The surface at issue is a run of loops on a small, cysteine-rich protein: multiple epidermal growth factor-like domains protein 10 from the oyster Ostrea edulis, possibly only one domain of it. The binder is a 90-residue minibinder. Structures and verdicts on binding alike are computed here; nothing was measured, and whether any of these designs really binds is unknown.

Target sequence: MELIKLSVMYLTFFLVKETFQNITARCDEGYYRNETSGTCIKCLPGYIGPNCSVPCVEGLYGNECQQQCPSSCSICNVIDGSCPKGLLVI

Starting binder: GKVLEVKGRNYNLEVFRVDRDGKVKYYIVKIIRKSSGEVVFRARVYLYSPRSPEYPSEYVAEGVSPELAIKFLYNAIYAVKRVKRLEAQQ

In silico complex, binder last:
């Protein structure tokens, strides 16, 4: 069965954004699709949003941006919260 | 009152909790450009929305690109998740 035919048919039957989003086997917000396995994997530390495309706002890091950067640097590595040499406040 | 403050290099993020009758009614998220003090993003997030708890009931962005506004939106959602986690630990 051709993928194009299936996609067009589903698009014509759905008018709701949420239902339309689910037709393409798209992962829920906060996950991305592993191209090899075809499964949804939770976003890596430092990233959120659809397809994990949104980095944490400056000042936050870690899984789901749930950790706050140390007070000694106003921006830190979004993955682990480290203050790389180039982020020191002079 | 204010229940979370995240200081970034260019922007600060603040979360306010609004209570009524001793229960959380909703949260307000503000993102402020530090150079001007201008609120460039504001969102209202209901704790108990039955349709879409991931998204604010309303939000507005001013003086920022649509791409940046989307980044602010998701960071606001996750900032409220952080507040709820912190409150549950009390």
């Amino acid at each position: 069965m051709e993928l194009i035919k299936l996609s067009v048919m589903y698009l014509t039957f759905f008018l709701v954004k949420e239902t339309f989003q689910n037709i393409t086997a798209r992962c829920d917000e906060g996950y991305y699709r592993n191209e090899t396995s075809g499964t949804c994997i939770k976003c890596l530390p430092g990233y959120i949003g659809p397809n994990c495309s949104v980095p944490c706002v400056e000042g936050l890091y870690g899984n789901e941006c749930q950790q706050q950067c140390p007070s000694s640097c106003s921006i830190c590595n979004v993955i682990d919260g480290s203050c790389p040499k180039g982020l020191l406040v002079i | 009152g204010k229940v979370l403050e995240v200081k970034g290099r260019n922007y600060n993020l603040e979360v306010f909790r609004v209570d009524r009758d001793g229960k959380v009614k909703y949260y307000i998220v503000k993102i402020i450009r530090k150079s001007s003090g201008e609120v460039v993003f504001r969102a209202r997030v209901y704790l108990y929305s039955p349709r879409s708890p991931e998204y604010p009931s309303e939000y507005v962005a001013e003086g920022v690109s649509p791409e940046l506004a989307i980044k602010f939106l998701y960071n606001a959602i996750y900032a409220v998740k952080r507040v709820k986690r912190l409150e549950a630990q009390q």

The binder covers three patches of the target. The first, E29, I48, G49, P50 and V54, is mostly apolar with an acidic edge. The second, P55 to L60, offers exposed backbone and small apolar surfaces, interrupted by acidic E58. The third, E64 to Q68, is polar, and I75 lies off to one side. The binder meets them with strand 1 and its following loop (V6, R9) and with one face of helix 1 (K71, Y74, N75, Y78, R82, R85). In what follows, "the template" is the best design so far, and every mutant is built on it and compared with it.

The first mutant carries L13→F + R82→E. Versus the template, it is probably the weaker binder, by a wide margin. Binder L13, in strand 2, only grazes target V57. R82, on helix 1, does much more: its side chain hydrogen-bonds to Q68 and to the backbone of Q66, and it lies against both residues. The mutant's predicted pose is too uncertain to show what replaces these contacts. One inference is that a negative charge suits this spot poorly, with the target's acidic E64 nearby. The template stays as it was.

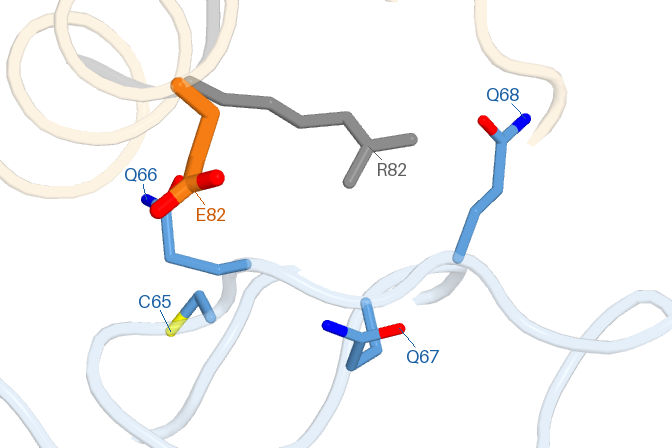
Close-up of R82→E laid onto the earlier design's pose, with the old side chain in gray, the new one in orange and target residues C65, Q66, Q67 and Q68 in blue. Throughout, dashed lines are the polar contacts of just the one model drawn; some don't hold up in repeat predictions, and the text doesn't count them.

The next mutant combines N10→H + Y74→G. It binds the target far worse, probably. Binder N10, in a loop, makes only slight contact with target E58. Y74, on helix 1, lies across E29, I48, G49, P50 and V54. No dependable pose emerges for the mutant, but glycine has no side chain with which to cover that patch, a likely contributor to the loss. The template is unchanged.

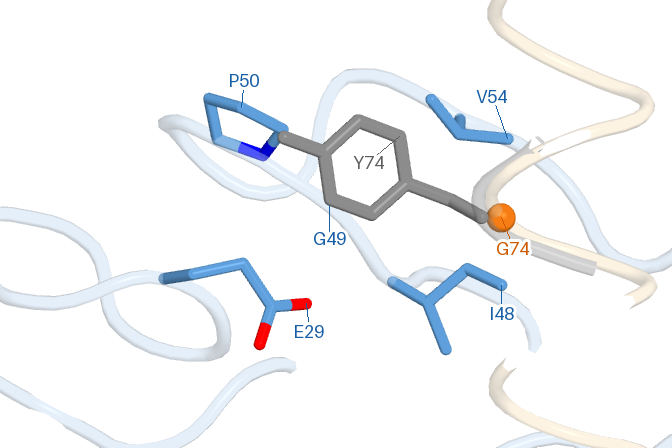
Close-up of Y74→G laid onto the earlier design's pose, with target residues E29, I48, G49, P50 and V54.

Now take R9→L + Y78→F + R85→Q. Bottom line: much poorer binding, as predicted. In the template, loop residue R9 makes a backbone hydrogen bond to target E58 and rests on I75. On helix 1, Y78 hydrogen-bonds to E29 and covers I48 and E64, while R85 lies on Q66. The mutant's contacts cannot be read with confidence. Phenylalanine keeps the ring of Y78 but lacks the hydroxyl, so the lost polarity may matter; the three substitutions are not separated. The template is kept.

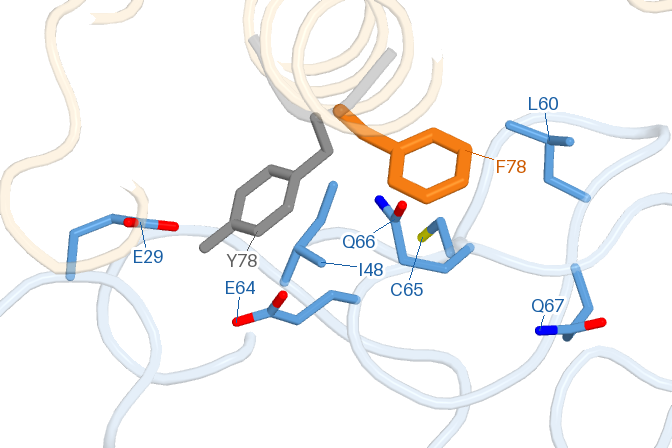
Close-up of Y78→F laid onto the earlier design's pose, with target residues E29, I48, L60, E64, C65, Q66 and Q67.

For R9→K + K25→L + A88→E, the predicted call is that the set reduces binding, and strongly. Binder K25, in strand 3, and A88, on helix 1, have no steady contact with the target; R9 has its bond to E58 and its packing on I75. Lysine preserves the positive charge, so charge alone does not account for the result. The contacts do not explain so large a drop, and the mutant's pose is too doubtful to help. The template remains in place.

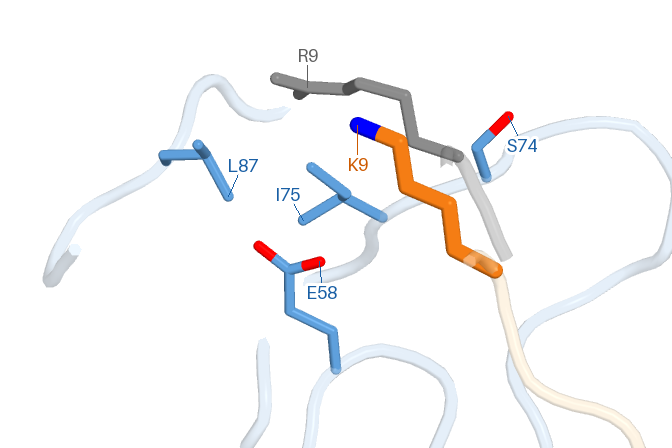
Close-up of R9→K, with target residues E58, S74, I75 and L87.

V6→I + R9→P + E54→G comes next. Taken together, these substitutions may well make the mutant bind less tightly than the template, a plain predicted loss. Binder V6, in strand 1, packs against target G59 and L60; R9 is placed as before; E54, in a loop, has no steady contact. The modelled interface is unreliable, so the cause stays open. Proline has no backbone N–H, which may make it a poor stand-in at a position whose backbone bonds to the target. The template is not replaced.

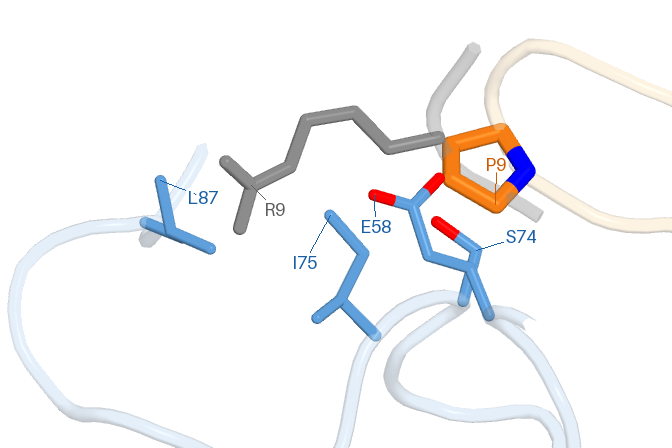
Close-up of R9→P, with target residues E58, S74, I75 and L87.

In V6→Y + E54→D + K71→P, two contact positions change along with binder E54, which touches nothing steadily. Versus the template, the mutant is probably the weaker binder, by a wide margin. V6 sits on G59 and L60, and K71, at the start of the helix's contact face, lies along V54 and P55. The new arrangement is not predicted clearly. Tyrosine is much larger than valine and may not fit against G59 and L60, although K71→P could equally be to blame. The template carries on.

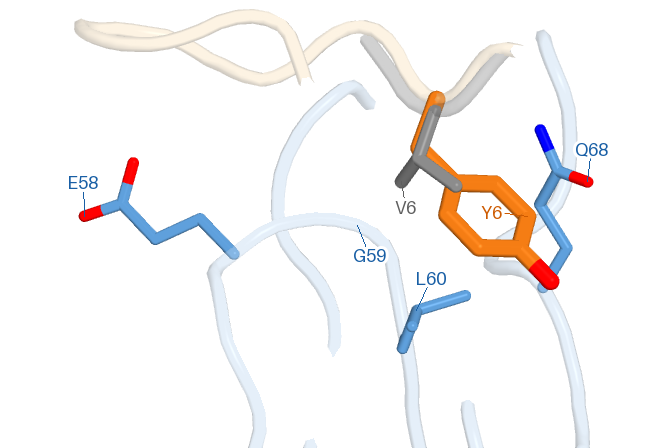
Close-up of V6→Y laid onto the earlier design's pose, with target residues E58, G59, L60 and Q68.

N75→L + Y78→F alters two neighbors on the helix's contact face. The mutant binds the target far worse, probably. The side chain of binder N75 hydrogen-bonds to the backbone of target P55 and V57 and packs on C56 and V57; Y78 bonds to E29. The mutant yields no pose worth interpreting. Neither new side chain can form a hydrogen bond, so the loss of polarity at both places is a reasonable inference. The template is retained.

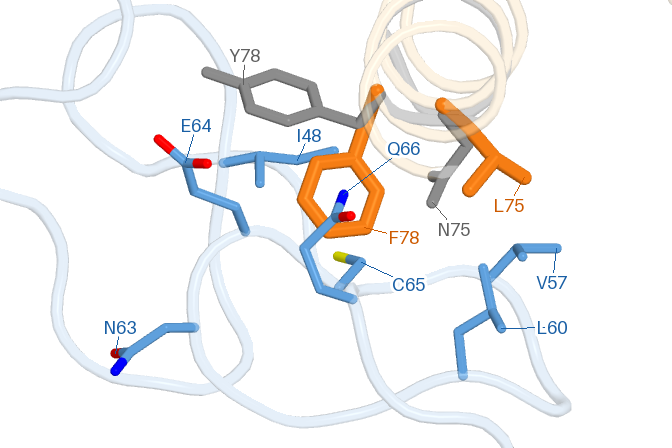
Close-up of N75→L and Y78→F laid onto the earlier design's pose, with target residues I48, V57, L60, N63, E64, C65 and Q66.

K7→T + Y78→M pairs a strand 1 substitution with one on helix 1. Bottom line: poorer binding is predicted, by a plain margin. Binder K7 has only slight contact with target E58, G59 and S74, whereas Y78 covers E29, I48 and E64 and bonds to E29. What the mutant does instead cannot be said with confidence. Methionine is apolar but has neither ring nor hydroxyl, which may be why it serves less well here. The template holds.

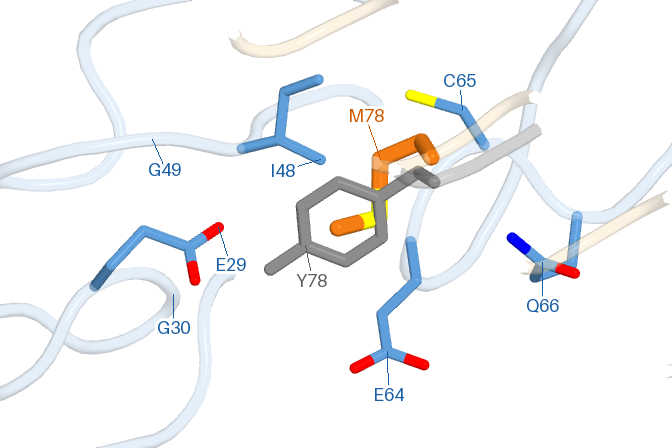
Close-up of Y78→M, with target residues E29, G30, I48, G49, E64, C65 and Q66.

Consider V6→W + L13→F + N75→R. The predicted call is that the trio reduces binding, and by a lot. Binder V6 lies on target G59 and L60, L13 skims V57, and N75 holds the backbone of P55 and V57. The mutant's placement on the target is uncertain. All three new side chains are larger than the old ones, so crowding is a fair inference, though not one that can be pinned to a single position. The template does not change.

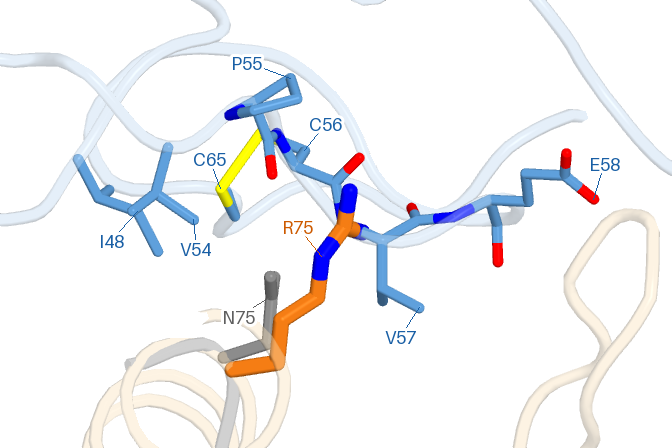
Close-up of N75→R laid onto the earlier design's pose, with target residues I48, V54, P55, C56, V57, E58 and C65.

With E5→R + R9→S, both substitutions fall at positions that bond to the target through their own backbone: binder E5, in strand 1, to Q68, and R9 to E58. Together they may well make the mutant bind less tightly than the template, a plain predicted drop. The predicted complex is too vague to show new contacts. Serine is short and uncharged, so it probably covers I75 less well than arginine does. The template stands.

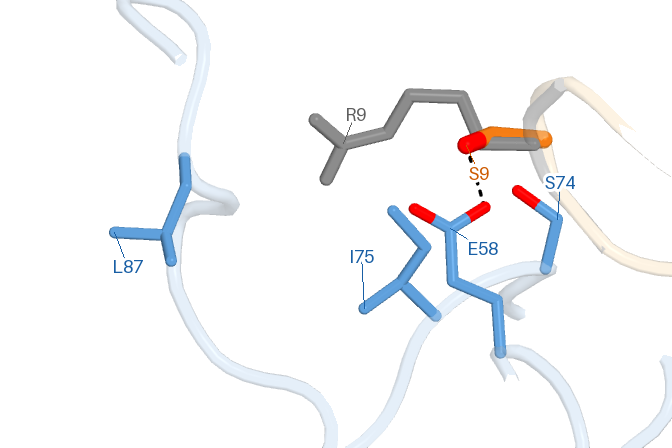
Close-up of R9→S, with target residues E58, S74, I75 and L87.

R9→N + E54→I + Y74→R touches the loop after strand 1, a distant loop and the helix. Versus the template, the mutant is probably the weaker binder, by a wide margin. Binder Y74 covers the patch from E29 to V54, R9 bonds to E58, and E54 has no steady contact. No pose can be trusted for the mutant. Arginine is charged and not aromatic, and so may suit I48, P50 and V54 less well than tyrosine. The template is carried forward unaltered.

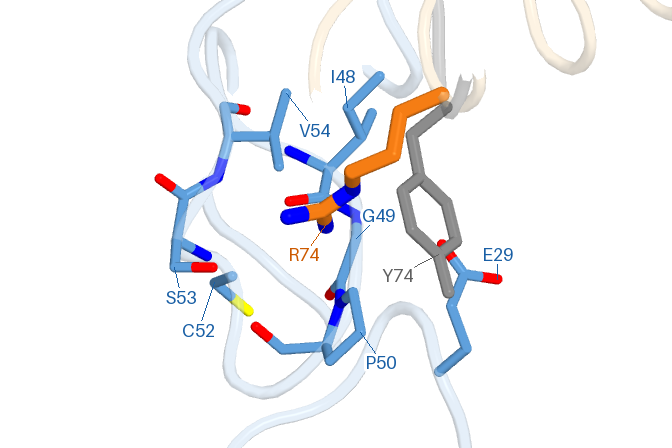
Close-up of Y74→R laid onto the earlier design's pose, with target residues E29, I48, G49, P50, C52, S53 and V54.

S57→V + I70→E changes two binder residues, one in strand 5 and one on helix 1, that have no steady contact with the target. The mutant binds the target better, probably, by a plain margin. Neither new side chain gains a contact. Instead the whole pose shifts, and binder R9 now forms a salt bridge with target E58, a pairing of opposite charges that may contribute. How these two substitutions bring about the shift is not evident from the contacts, and they are not separated. This mutant becomes the template.

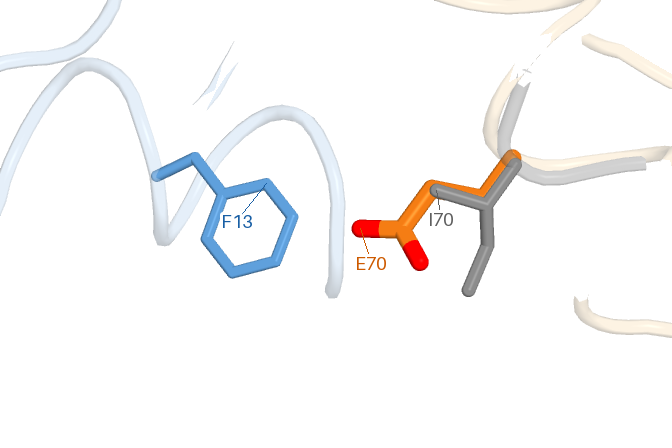
Close-up of I70→E, with the old binder laid onto the new pose and target residue F13 drawn.

R42→A + R44→H + Y59→I changes two residues of strand 4 and one of strand 5. Bottom line: binding about unaffected, as predicted. None of these binder residues has a steady contact with the target before or after, which fits the flat result: a change of charge or aromaticity away from the interface need not be felt there. The template is kept.

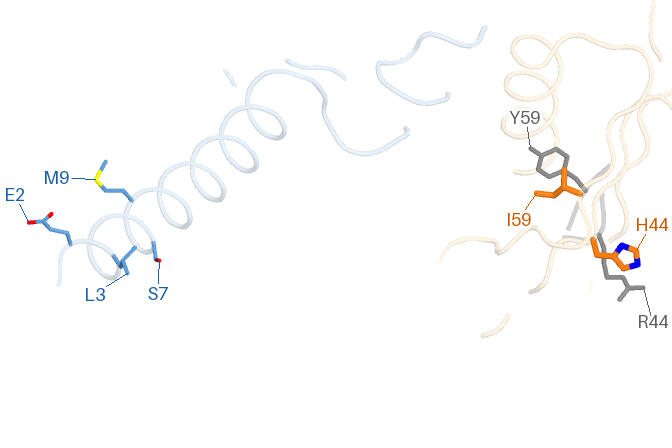
Close-up of Y59→I and R44→H, with target residues E2, L3, S7 and M9.

R44→K + L73→V is a conservative pair, one substitution in strand 4 and one on helix 1. The predicted call is that it does next to nothing to binding. Neither binder position touches the target steadily. One of the two hydrogen bonds from N75, the one to the backbone of P55, does disappear, yet the verdict barely moves, and the contacts do not say what compensates. The template is not replaced.

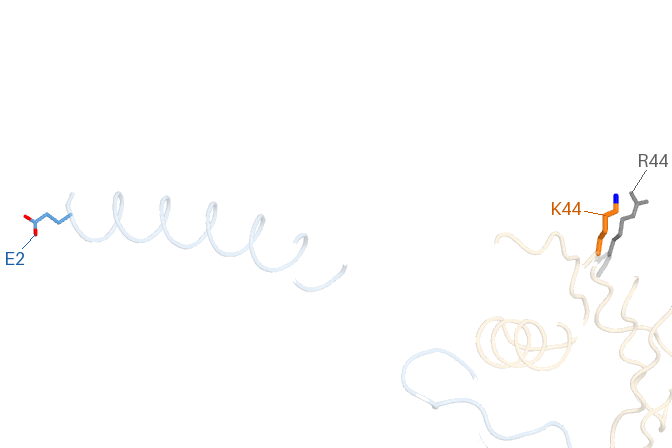
Close-up of R44→K, with target residue E2.

E58→L + Y59→H + Y78→E changes two binder residues in strand 5 and one on the helix; the E58 here is the binder's own, not the target's. Together they may well make the mutant bind far less tightly than the template. Binder E58 and Y59 make no steady contact, while Y78 sits beside target E29 and E64. The mutant's contacts are unresolved. Glutamate would put a negative charge next to two others, and repulsion is a plausible reason. The template survives.

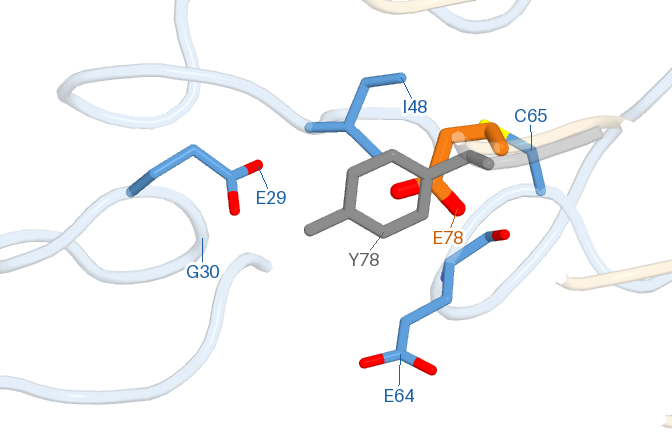
Close-up of Y78→E laid onto the earlier design's pose, with target residues E29, G30, I48, E64 and C65.

V6→R + K71→Y + N75→Y places three large side chains at contact positions. Versus the template, the mutant is probably the weaker binder, by a wide margin. Binder V6 lies on target G59 and L60, K71 now packs on V54 alone, and N75 reaches the backbone of P55 and V57. The outcome for these contacts is not predicted reliably. A charged arginine may sit badly against apolar L60, but the three effects cannot be told apart here. The template persists.

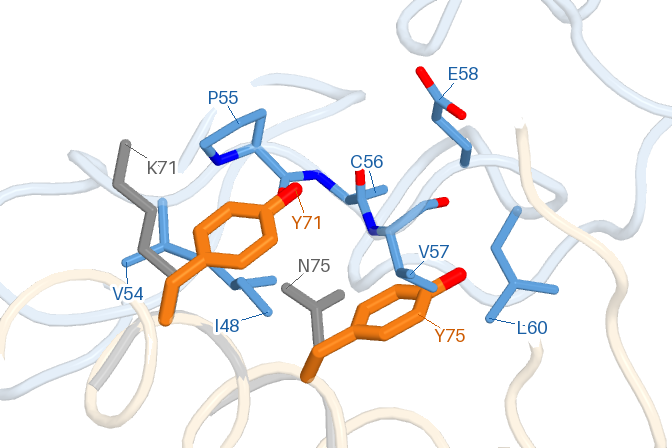
Close-up of N75→Y and K71→Y laid onto the earlier design's pose, with target residues I48, V54, P55, C56, V57, E58 and L60.

G8→E + L73→V joins a loop substitution to one already seen on the helix. The mutant binds the target far worse, probably. Binder G8 lightly touches target E58 and I75; L73 has no steady contact, and L73→V left the prediction about level when paired with R44→K. Suspicion therefore falls on G8→E, which brings a negative charge close to acidic E58. The mutant's pose is too uncertain to confirm this. The template is left as it was.

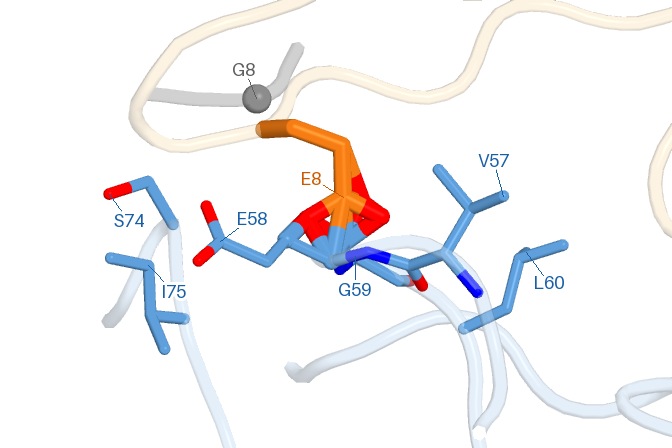
Close-up of G8→E, with target residues V57, E58, G59, L60, S74 and I75.

R42→E + K71→Y pairs a strand 4 residue that has no steady contact with a helix residue that does. Bottom line: improved binding is predicted, by a plain margin. Binder K71 packs on target V54; as tyrosine it packs on P55 and V57 instead, and the pose shifts. An aromatic ring is a natural partner for such apolar surfaces, though R42→E may also contribute. K71→Y was also part of the failed trio with V6→R and N75→Y, so that failure more likely arose from its companions. This mutant is the new template.

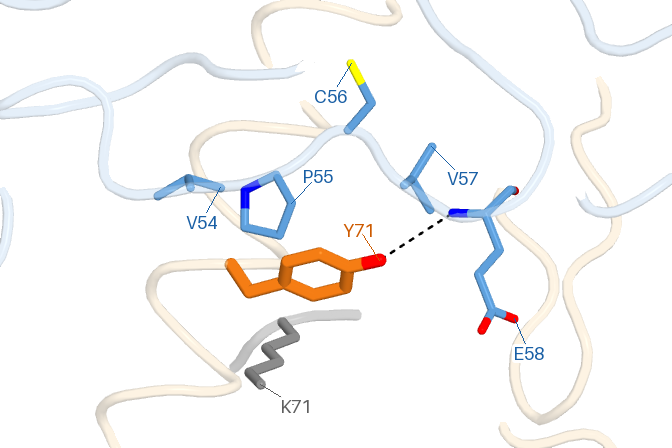
Close-up of K71→Y, with target residues V54, P55, C56, V57 and E58.

R82→L + V83→A + E87→L changes three residues toward the end of helix 1. The predicted call is that the set enhances binding, by a plain margin. Binder R82 loses its side-chain hydrogen bonds to Q68 and to the backbone of Q66, but L82 still packs on L60 and Q66, and its backbone now bonds to Q66. V83 and E87 have no steady contact before or after. The pose shifts: Y78 gains a backbone hydrogen bond to Q66, and K81 packs on Q66 and forms a salt bridge with E64, while R85 gives up its own salt bridge with E64. Leucine's apolar side chain suits L60, a likely part of the gain, but the three substitutions are not separated. This mutant becomes the template.

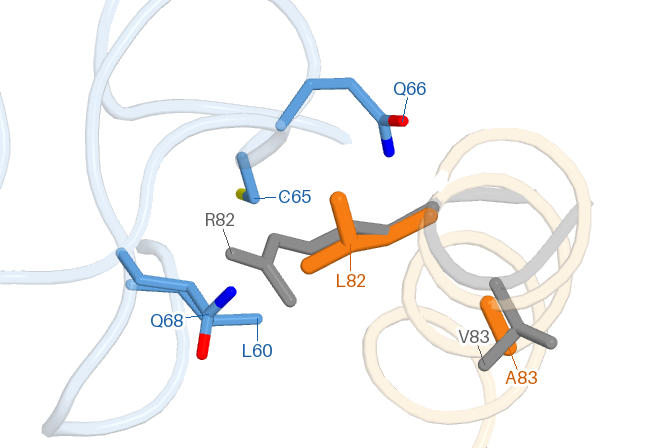
Close-up of R82→L and V83→A, with the old binder laid onto the new pose and target residues L60, C65, Q66 and Q68.

That template is the best design overall. It differs from the start by S57→V, I70→E, R42→E, K71→Y, R82→L, V83→A and E87→L, and it is predicted to bind far better than the start, through a confidently modelled interface.

Best design: GKVLEVKGRNYNLEVFRVDRDGKVKYYIVKIIRKSSGEVVFEARVYLYSPRSPEYPVEYVAEGVSPELAEYFLYNAIYAVKLAKRLLAQQ

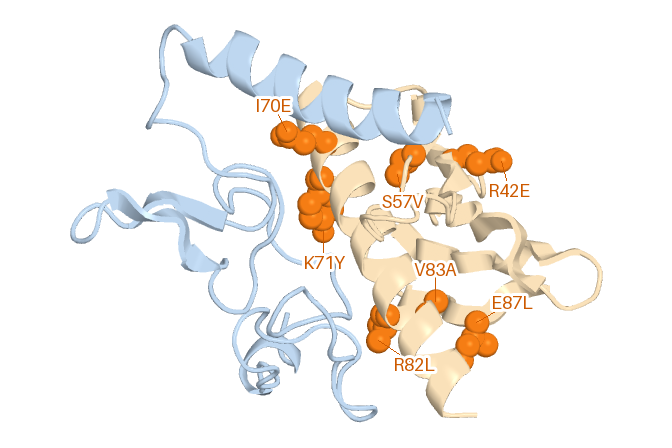
The whole final complex, with the target in pale blue, the binder in pale orange and the side chains that differ from the start as orange spheres.

What does this target want from a binder? The predictions favor an aromatic, partly polar helix face. Y74 covers the patch from E29 to V54, and neither glycine nor arginine was a good replacement in the sets tried. Y78 needs both its ring and its hydroxyl, as far as can be told: phenylalanine, methionine and glutamate all came with losses. Y71 adds apolar cover over V54, P55 and V57. Between them, N75 should stay a small polar residue that can bond to the backbone of P55 and V57; leucine, arginine and tyrosine all appeared in much weaker mutants.

Near L60 and Q66, position 82 favors an apolar leucine over an acidic glutamate, with K81 close by to pair with E64. On the strand side, V6 should remain compact and apolar, since even isoleucine came with a loss. R9 is best left as arginine, where it can pair with E58; leucine, lysine, proline, serine and asparagine all accompanied weaker predictions, though never alone. Negative charge is best avoided near E29, E58 and E64. Away from the interface, R42, R44, Y59 and L73 tolerate some change, and the gain with S57→V + I70→E suggests that residues without contacts can still influence the pose. Most of these lessons come from substitutions made together, so they are predicted preferences, not proven rules.